Designing a nanobody against a Chloroflexota lipoprotein

The target is the lipoprotein with Yx(FWY)xxD motif from Chloroflexota bacterium.

Target sequence: MTFGKRGARAALVAATSALMLAACGGQSSGAGPTASPSSSPSGTPTATPAPSASPVVLAQVVGSMGTILVAASNGHTVYTFKSDTPGVTNCKGGCISAWPPLSVPSGSTPMGGTGVTGQLGTITRDDGSLQVTYKGLPLYFFHSDSKPGDTNGNYTGWSLVKP

Starting nanobody sequence: EVQLVESGGGLVQPGGSLRLSCAASGFTSISKQIIGWVRRAPGKGEELVAYIDPKNDFTWYADSVKGRFTISADISKNTAYLQMNSLRVEDTAVYYCARFAGGGGGSGGFDYWGQGTLVTVSS

A model of the two together, with the target as the first chain:
Amino acid sequence: MTFGKRGARAALVAATSALMLAACGGQSSGAGPTASPSSSPSGTPTATPAPSASPVVLAQVVGSMGTILVAASNGHTVYTFKSDTPGVTNCKGGCISAWPPLSVPSGSTPMGGTGVTGQLGTITRDDGSLQVTYKGLPLYFFHSDSKPGDTNGNYTGWSLVKP
Amino acid sequence: EVQLVESGGGLVQPGGSLRLSCAASGFTSISKQIIGWVRRAPGKGEELVAYIDPKNDFTWYADSVKGRFTISADISKNTAYLQMNSLRVEDTAVYYCARFAGGGGGSGGFDYWGQGTLVTVSS
Repeated sequence: MTFGKRGARAALVAATSALMLAACGGQSSGAGPTASPSSSPSGTPTATPAPSASPVVLAQVVGSMGTILVAASNGHTVYTFKSDTPGVTNCKGGCISAWPPLSVPSGSTPMGGTGVTGQLGTITRDDGSLQVTYKGLPLYFFHSDSKPGDTNGNYTGWSLVKP
Repeated sequence: EVQLVESGGGLVQPGGSLRLSCAASGFTSISKQIIGWVRRAPGKGEELVAYIDPKNDFTWYADSVKGRFTISADISKNTAYLQMNSLRVEDTAVYYCARFAGGGGGSGGFDYWGQGTLVTVSS
């Protein structure tokens, strides 16, 4: 197997494609986890104490980057990953050591602060934690952003987020 | 365009050591990259082994190699290294130097570049 000198891309696929869909013969009580029934998109007409809910992201001017999203909890820049798609994270394993997910507690409904007009949501990661999404795309920190205003996560494949 | 060239593989007995080199060529400094090592063992998928972010002085290791392998970078030589100590038979693989490029893949967007270097650990 020869990878060329330029632009050789091997998908770093942590896939054993063989998978054990060999179902354990049990009764499949229905297709897949109708996580949809517990899909908790805003199901309840939550008597949300709306104004007390703290935002999870804010729109903030950051130097020459203009207005970008930052996390409300610490003011740090958040990023999206080019290989992600709406509702799907591909930053797993060692990736999250460099690009930690922006997480919220179980049961949270993430909201944006003033100037944040895109839709917020969550996805559930493999470890069960909830990661915030913006316009469906998972949001991350960068490991060496140490204070508000840092944008050190400007590597290929990662983008600042415009509101 | 950045090119990364691996070297330093070979045959070694269990408990031995090898040092792999990843020399970057072209005009890109590794001080502005996240450089890592991926290995592919026969019959197995790819495993991200270690990476270094020299700009931010950060390293990461897979649990399978932690304490045995050390990644480092020499910016003046534009080269990253993987020192592999206490080698085991299960470390046998082709080792690829990789750069984080945001491409698709289950290993966080690391793309490997070159032909790899074979490490064989056997008595």

Every complex described here is a model, and every binding outcome is predicted from such models rather than measured.

Round 1. The binder mutations N56F in CDR2 and G109W in CDR3 are together predicted to be very helpful. N56 hydrogen-bonds to target S144 and Y155; phenylalanine gives up those bonds but lies against target F142, H143, S144 and N152. Binder G109 only grazes target F81, whereas tryptophan rests on target G94 and C95. The binder also shifts, improving the packing of its D53 and F58. Burying more surface under rings probably explains the gain, though neither mutation is tested alone. Both are carried forward.

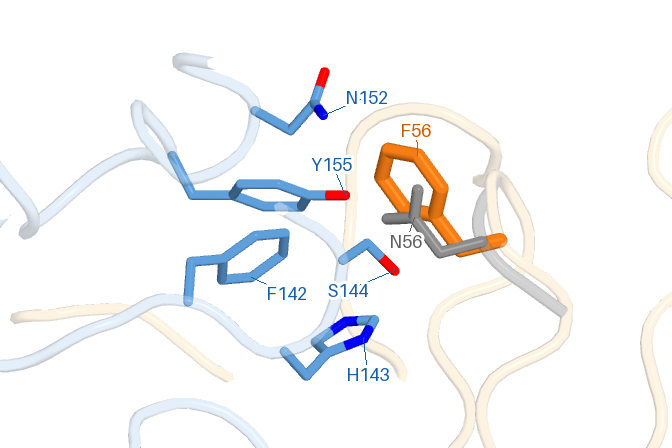
N56F, with the old side chain in gray, the new one in orange, and target F142, H143, S144, N152 and Y155 in blue. Only one of the repeated predictions is pictured each time, with dashes for its possible hydrogen bonds; the discussion ignores those that don't recur across predictions.

Round 2. With K32I and F56H, predicted affinity falls far below that of the best design so far. Binder position 32, in CDR1, only brushes target Y155 either way. Histidine keeps much of the packing of F56 and hydrogen-bonds to target Y155, but loses target H143. Binder D53 also stops packing against H143, and binder W109 leaves target G94. The new bond apparently cannot make up for these losses, and neither mutation is kept.

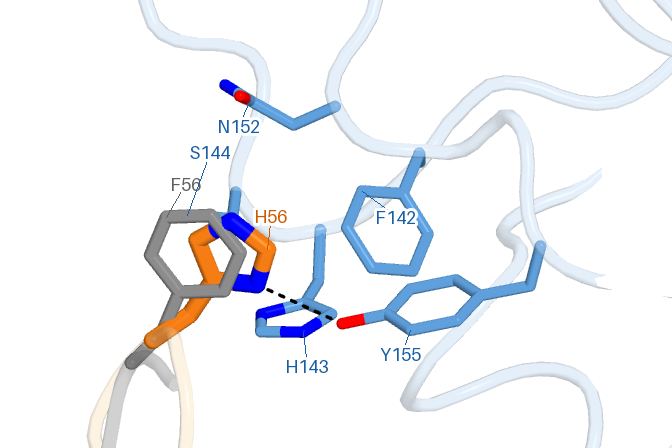
F56H near target F142, H143, S144, N152 and Y155, with the old binder laid onto the new pose.

Round 3. The combination of I34L, F56N and G103A is computed to be strongly unfavorable. Back at binder position 56, asparagine recovers its bonds to target S144 and Y155 but loses F142, H143 and N152. In the shifted pose, binder L34 adds contact with target W99, while binder A103 hardly reaches target K82. Since the binder still has W109, the drop suggests that F56 matters in its own right, although the other mutations may contribute.

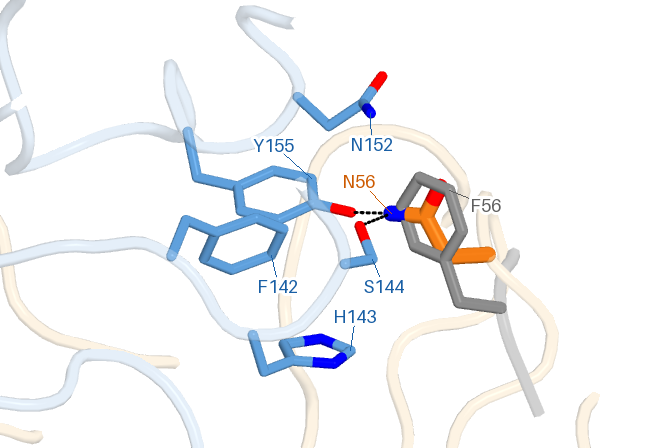
F56N beside target F142, H143, S144, N152 and Y155.

Round 4. K32Y with D53W is expected to hurt greatly. Binder D53 hydrogen-bonds to target H143 and Y155, whose side chains are good partners for a carboxylate. Tryptophan trades those bonds for packing against target W99, F142 and Y155. The binder moves, pulling its F56 off target H143 and its F58 off target S97, while its Y32 stays peripheral. A large ring here seems to disturb more than it adds.

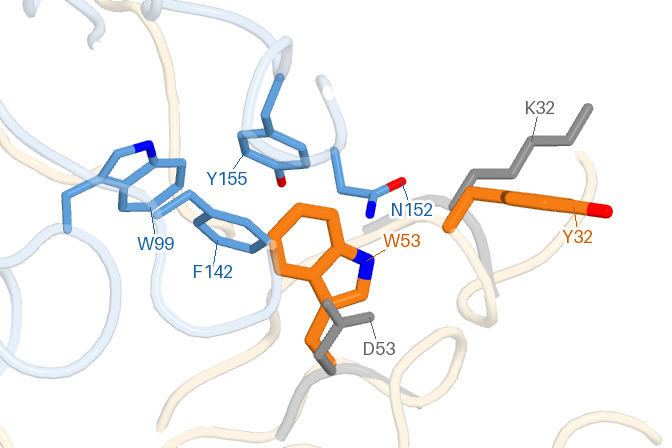
D53W and K32Y with target W99, F142, N152 and Y155, the old binder superimposed on the new pose.

Round 5. F56Y, G102D and W109S are predicted to be very harmful. Tyrosine retains the contacts of F56 and adds a hydrogen bond to target N152. Binder D102 gains a salt bridge with target K82 and a backbone hydrogen bond to target S83. Serine at 109, however, has no lasting contact where tryptophan covered target G94 and C95, and the pose changes. Losing that ring is a plausible cause, despite the new polar contacts.

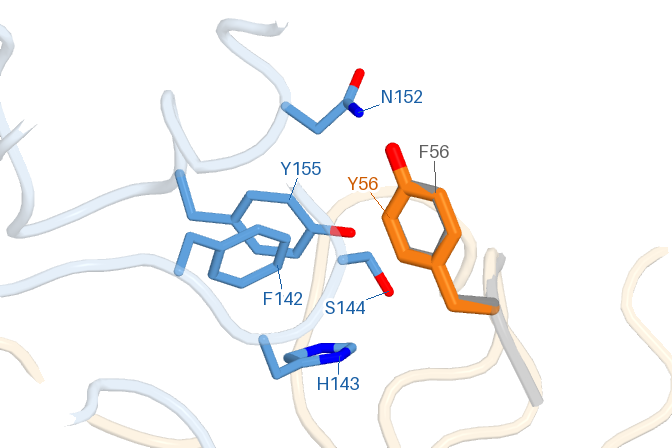
F56Y among target F142, H143, S144, N152 and Y155.

Round 6. Predicted affinity falls sharply with I34L, K55E and F58G. The variant cannot be placed reliably on the target, so only the old contacts offer clues. Binder I34 rests against target Y155, which binder K55 merely skims, and binder F58 covers target S97, A98 and H143. Glycine removes that ring and makes CDR2 more flexible, either of which could be costly.

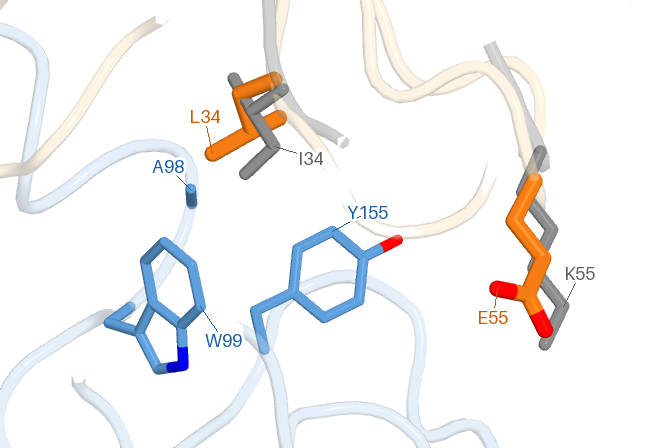
I34L and K55E with target A98, W99 and Y155.

Round 7. F58S, G105I and G108A are computed to be highly unfavorable. Serine keeps only a faint contact with target H143, giving up the packing of F58. Alanine at 108 loses the glycine's backbone hydrogen bond to target S83, and binder I105 finds no stable partner. As the pose shifts, binder F100 reaches target W99, but this apparently does not replace what is lost.

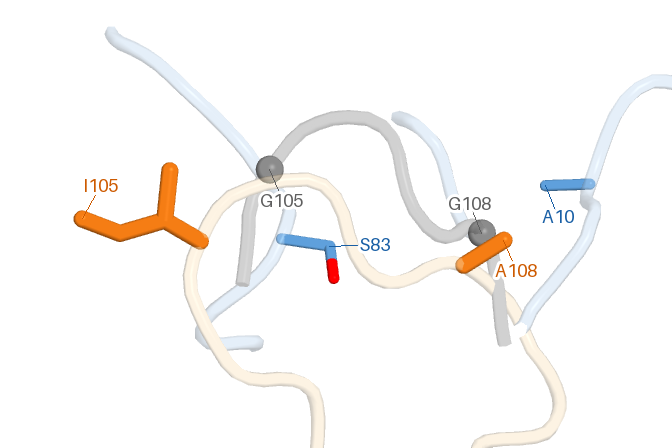
G108A and G105I with target A10 and S83, the old binder laid onto the new pose.

Round 8. Together, D53K, A101L and G108D are expected to hurt badly. No dependable complex emerges. Lysine puts a long, positive side chain where a short, negative one bonded to target H143 and Y155. Aspartate at 108 may disturb the backbone bond to target S83, while binder A101 had little contact to lose. The individual effects cannot be separated.

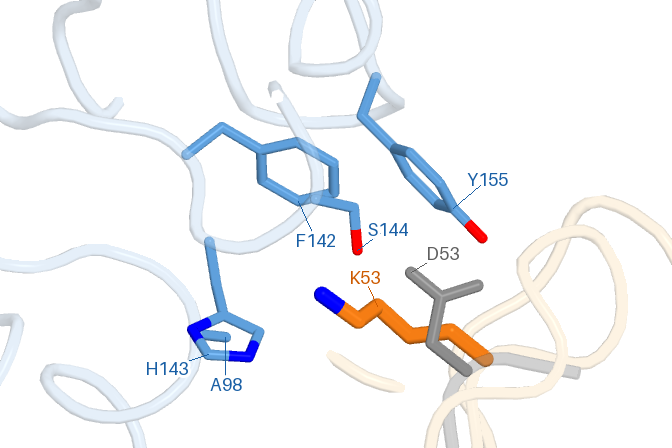
D53K with target A98, F142, H143, S144 and Y155.

Round 9. With D53N, F56S and F58L, predicted affinity falls steeply. The modelled placement is uncertain, leaving the new contacts unknown. In the best design so far, all three binder positions meet target H143. Removing the charge and both rings at once probably dismantles the fit around that histidine, even though asparagine resembles aspartate in shape.

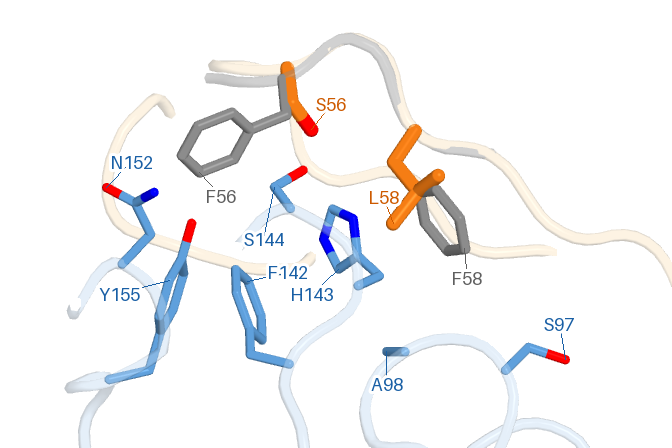
F58L and F56S near target S97, A98, F142 and H143, with the variant laid onto the earlier pose.

Round 10. Y51I, A101S and G102I are predicted to be strongly harmful. Binder Y51 both packs against target G94 and A98 and hydrogen-bonds to their backbone. Isoleucine, shorter and without a hydroxyl, scarcely reaches them. In the altered pose, binder I102 gains packing with target T156, and binder S101 remains marginal. The likeliest explanation is a lost anchor on the target's helical patch.

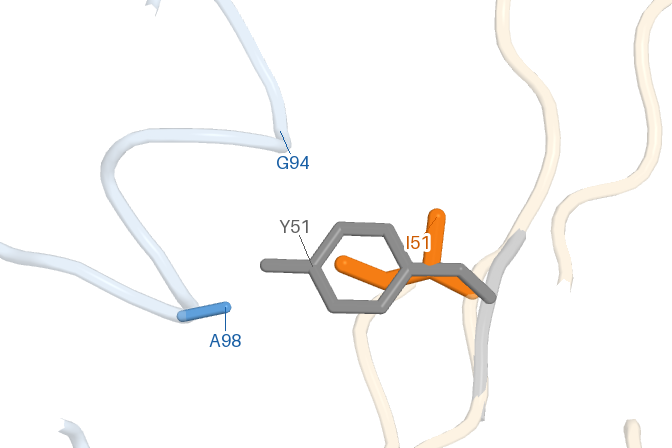
Y51I beside target G94 and A98, with the old binder superimposed on the new pose.

Round 11. I34T, F56L and F58L are computed to be very unfavorable. The variant has no trustworthy pose. Leucine is hydrophobic, but it lacks the broad, flat face that each binder phenylalanine offers around target H143, so hydrophobicity alone may be insufficient. Threonine could also weaken the contact between binder position 34 and target Y155.

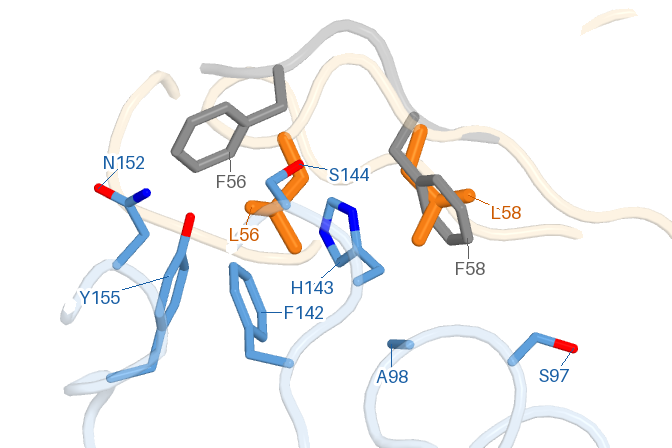
F56L and F58L near target S97, A98, F142 and H143, with the variant placed on the earlier pose.

Round 12. With Q33Y, A101G and S107G, predicted affinity rises. All three binder positions lie at the fringe of the interface. Y33 brushes target T156 as well as the Y155 that glutamine grazed, G101 skims target T156 and G157 instead of F81 and T156, and G107 just reaches target N90. Such light contacts do not explain the gain, though the glycines may help CDR3 settle. These mutations join N56F and G109W in the best design so far.

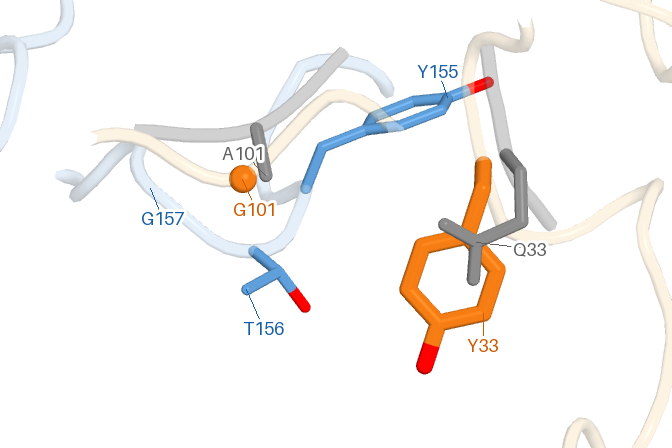
A101G and Q33Y with target Y155, T156 and G157.

Round 13. F56L paired with F58S is expected to hurt severely compared with the updated design. No reliable binding arrangement is found. Only the binder's rings at 56 and 58 change here, so the loss can be assigned to this pair. They span the target from helical S97 and A98 to the loop at F142 through S144, a surface these smaller side chains probably cannot cover.

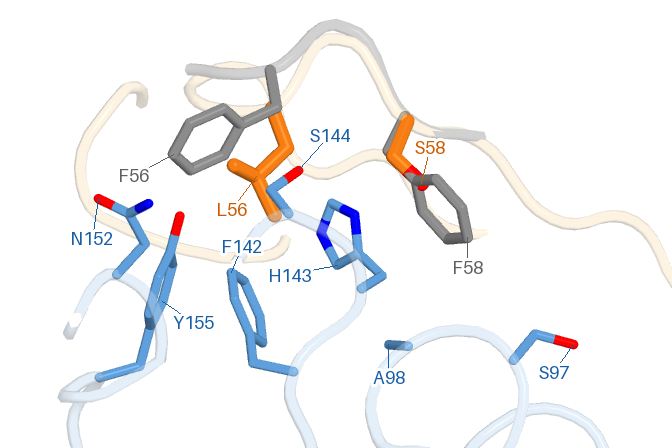
F56L and F58S near target S97, A98, F142, H143 and S144, with the variant laid onto the earlier pose.

Round 14. D53S and G103D are predicted to be very harmful. Serine loses the aspartate's hold on target H143 and Y155, and binder D103 loses the backbone hydrogen bond that G103 now makes to target S83. The binder repositions and gains hydrogen bonds to target Y155 and S97 elsewhere, but its F56 leaves H143. As in round 4, replacing D53 seems to unsettle its neighbor too.

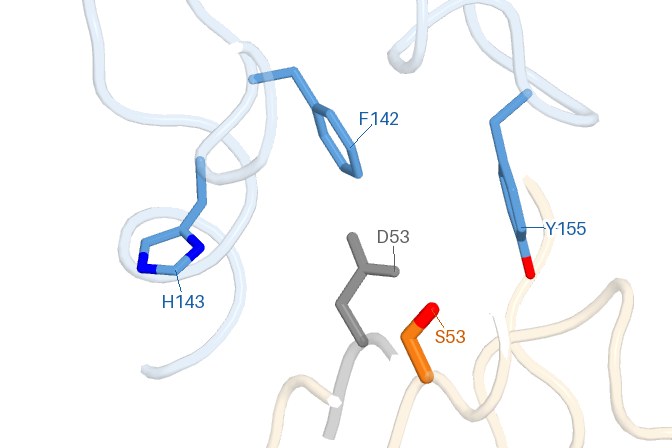
D53S beside target F142, H143 and Y155.

Round 15. Y33V, F56S and F58N make predicted affinity fall a long way. The model gives no convincing placement. Binder Y33 had only glancing contact with target Y155 and T156, so the more probable cause is the exchange of both well-packed phenylalanines for small polar residues, in line with round 13.

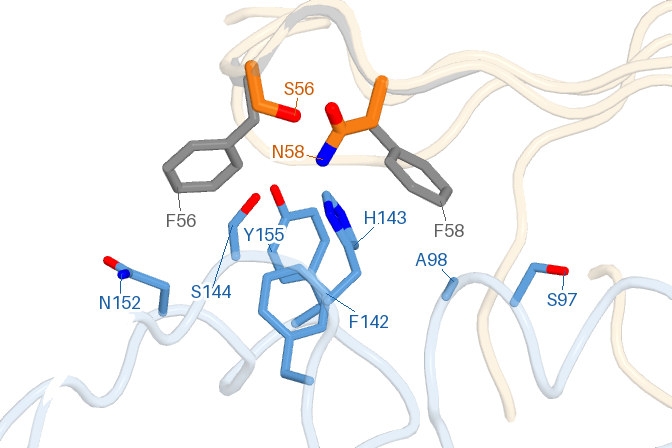
F56S and F58N near target S97, A98, F142 and H143, with the variant superimposed on the earlier pose.

Round 16. The set F56D, G108N and W109R is computed to be strongly unfavorable. The pose is too uncertain to read new contacts from. Charged groups replace the binder rings lying against the target's F142 loop and its F81 and C95, and burying a charge without a partner is generally costly. Asparagine at 108 may also disrupt the backbone bond to target S83.

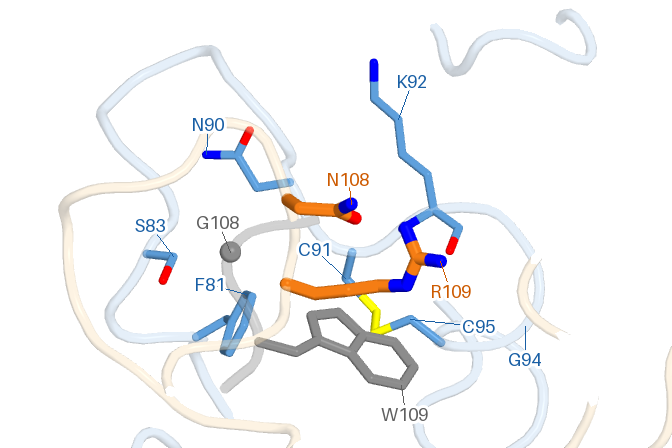
W109R and G108N with target F81, S83, N90, G94 and C95.

Round 17. K32N, F100A and G106L are predicted to be helpful. Binder position 32 still only grazes target Y155. Binder F100 had just a light contact with target T156, and neither A100 nor L106 engages the target steadily. The pose shifts, however, and binder F56 adds target Y155 to its packing. The benefit may therefore be indirect, since the mutated residues' own contacts do not account for it. All three mutations are kept.

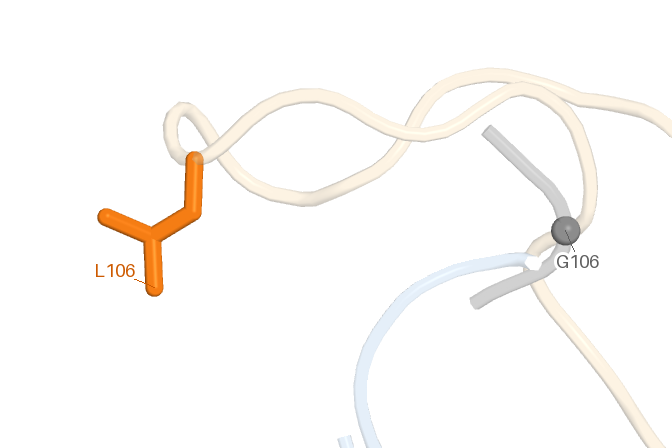
G106L, with the old binder laid onto the new pose and no target residue close enough to draw.

The design from round 17 is the best overall, with a confidently modelled interface and predicted binding far better than at the start. It carries K32N, Q33Y, N56F, F100A, A101G, G106L, S107G and G109W.

Final nanobody sequence: EVQLVESGGGLVQPGGSLRLSCAASGFTSISNYIIGWVRRAPGKGEELVAYIDPKFDFTWYADSVKGRFTISADISKNTAYLQMNSLRVEDTAVYYCARAGGGGGLGGWFDYWGQGTLVTVSS

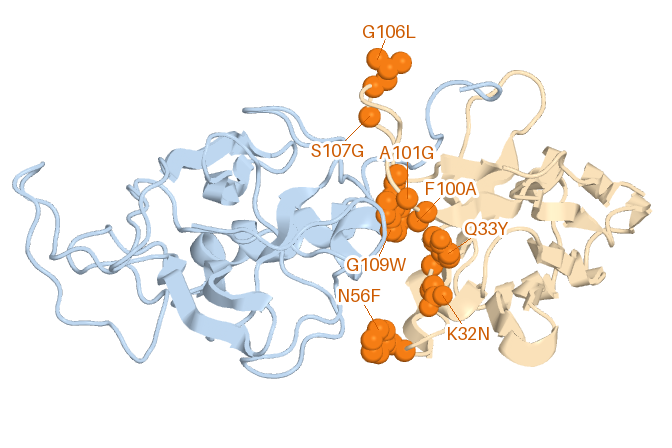
The whole final complex, with the target in pale blue, the binder in pale orange and side chains that differ from the start as orange spheres.

For this target, the predictions favor an aromatic CDR2 arranged around a short acidic residue. Binder D53 hydrogen-bonds to target H143 and Y155. Beside it, phenylalanine at binder position 56 covers target F142, H143, S144, N152 and Y155, and phenylalanine at 58 bridges to target S97 and A98. The target's helical patch suits tyrosine at binder position 51, where a ring and a hydroxyl provide both packing and bonds to the backbone. Binder W60 also lies there, against target G94 and S97, but is never varied.

In CDR3, the predictions favor tryptophan at 109, which ends up against target F81, C95, A98 and W99, and glycines at 103 and 108, whose backbones bond to target S83. Peripheral binder positions such as 32, 33, 100, 101, 106 and 107 leave room for change.

The predictions argue against small, aliphatic or charged replacements for the binder's interface rings, against replacing D53, and against adding side chains at 103 or 108, although all of these are tested alongside other mutations. A new hydrogen bond or salt bridge is not expected to rescue a design that gives up its central aromatic packing.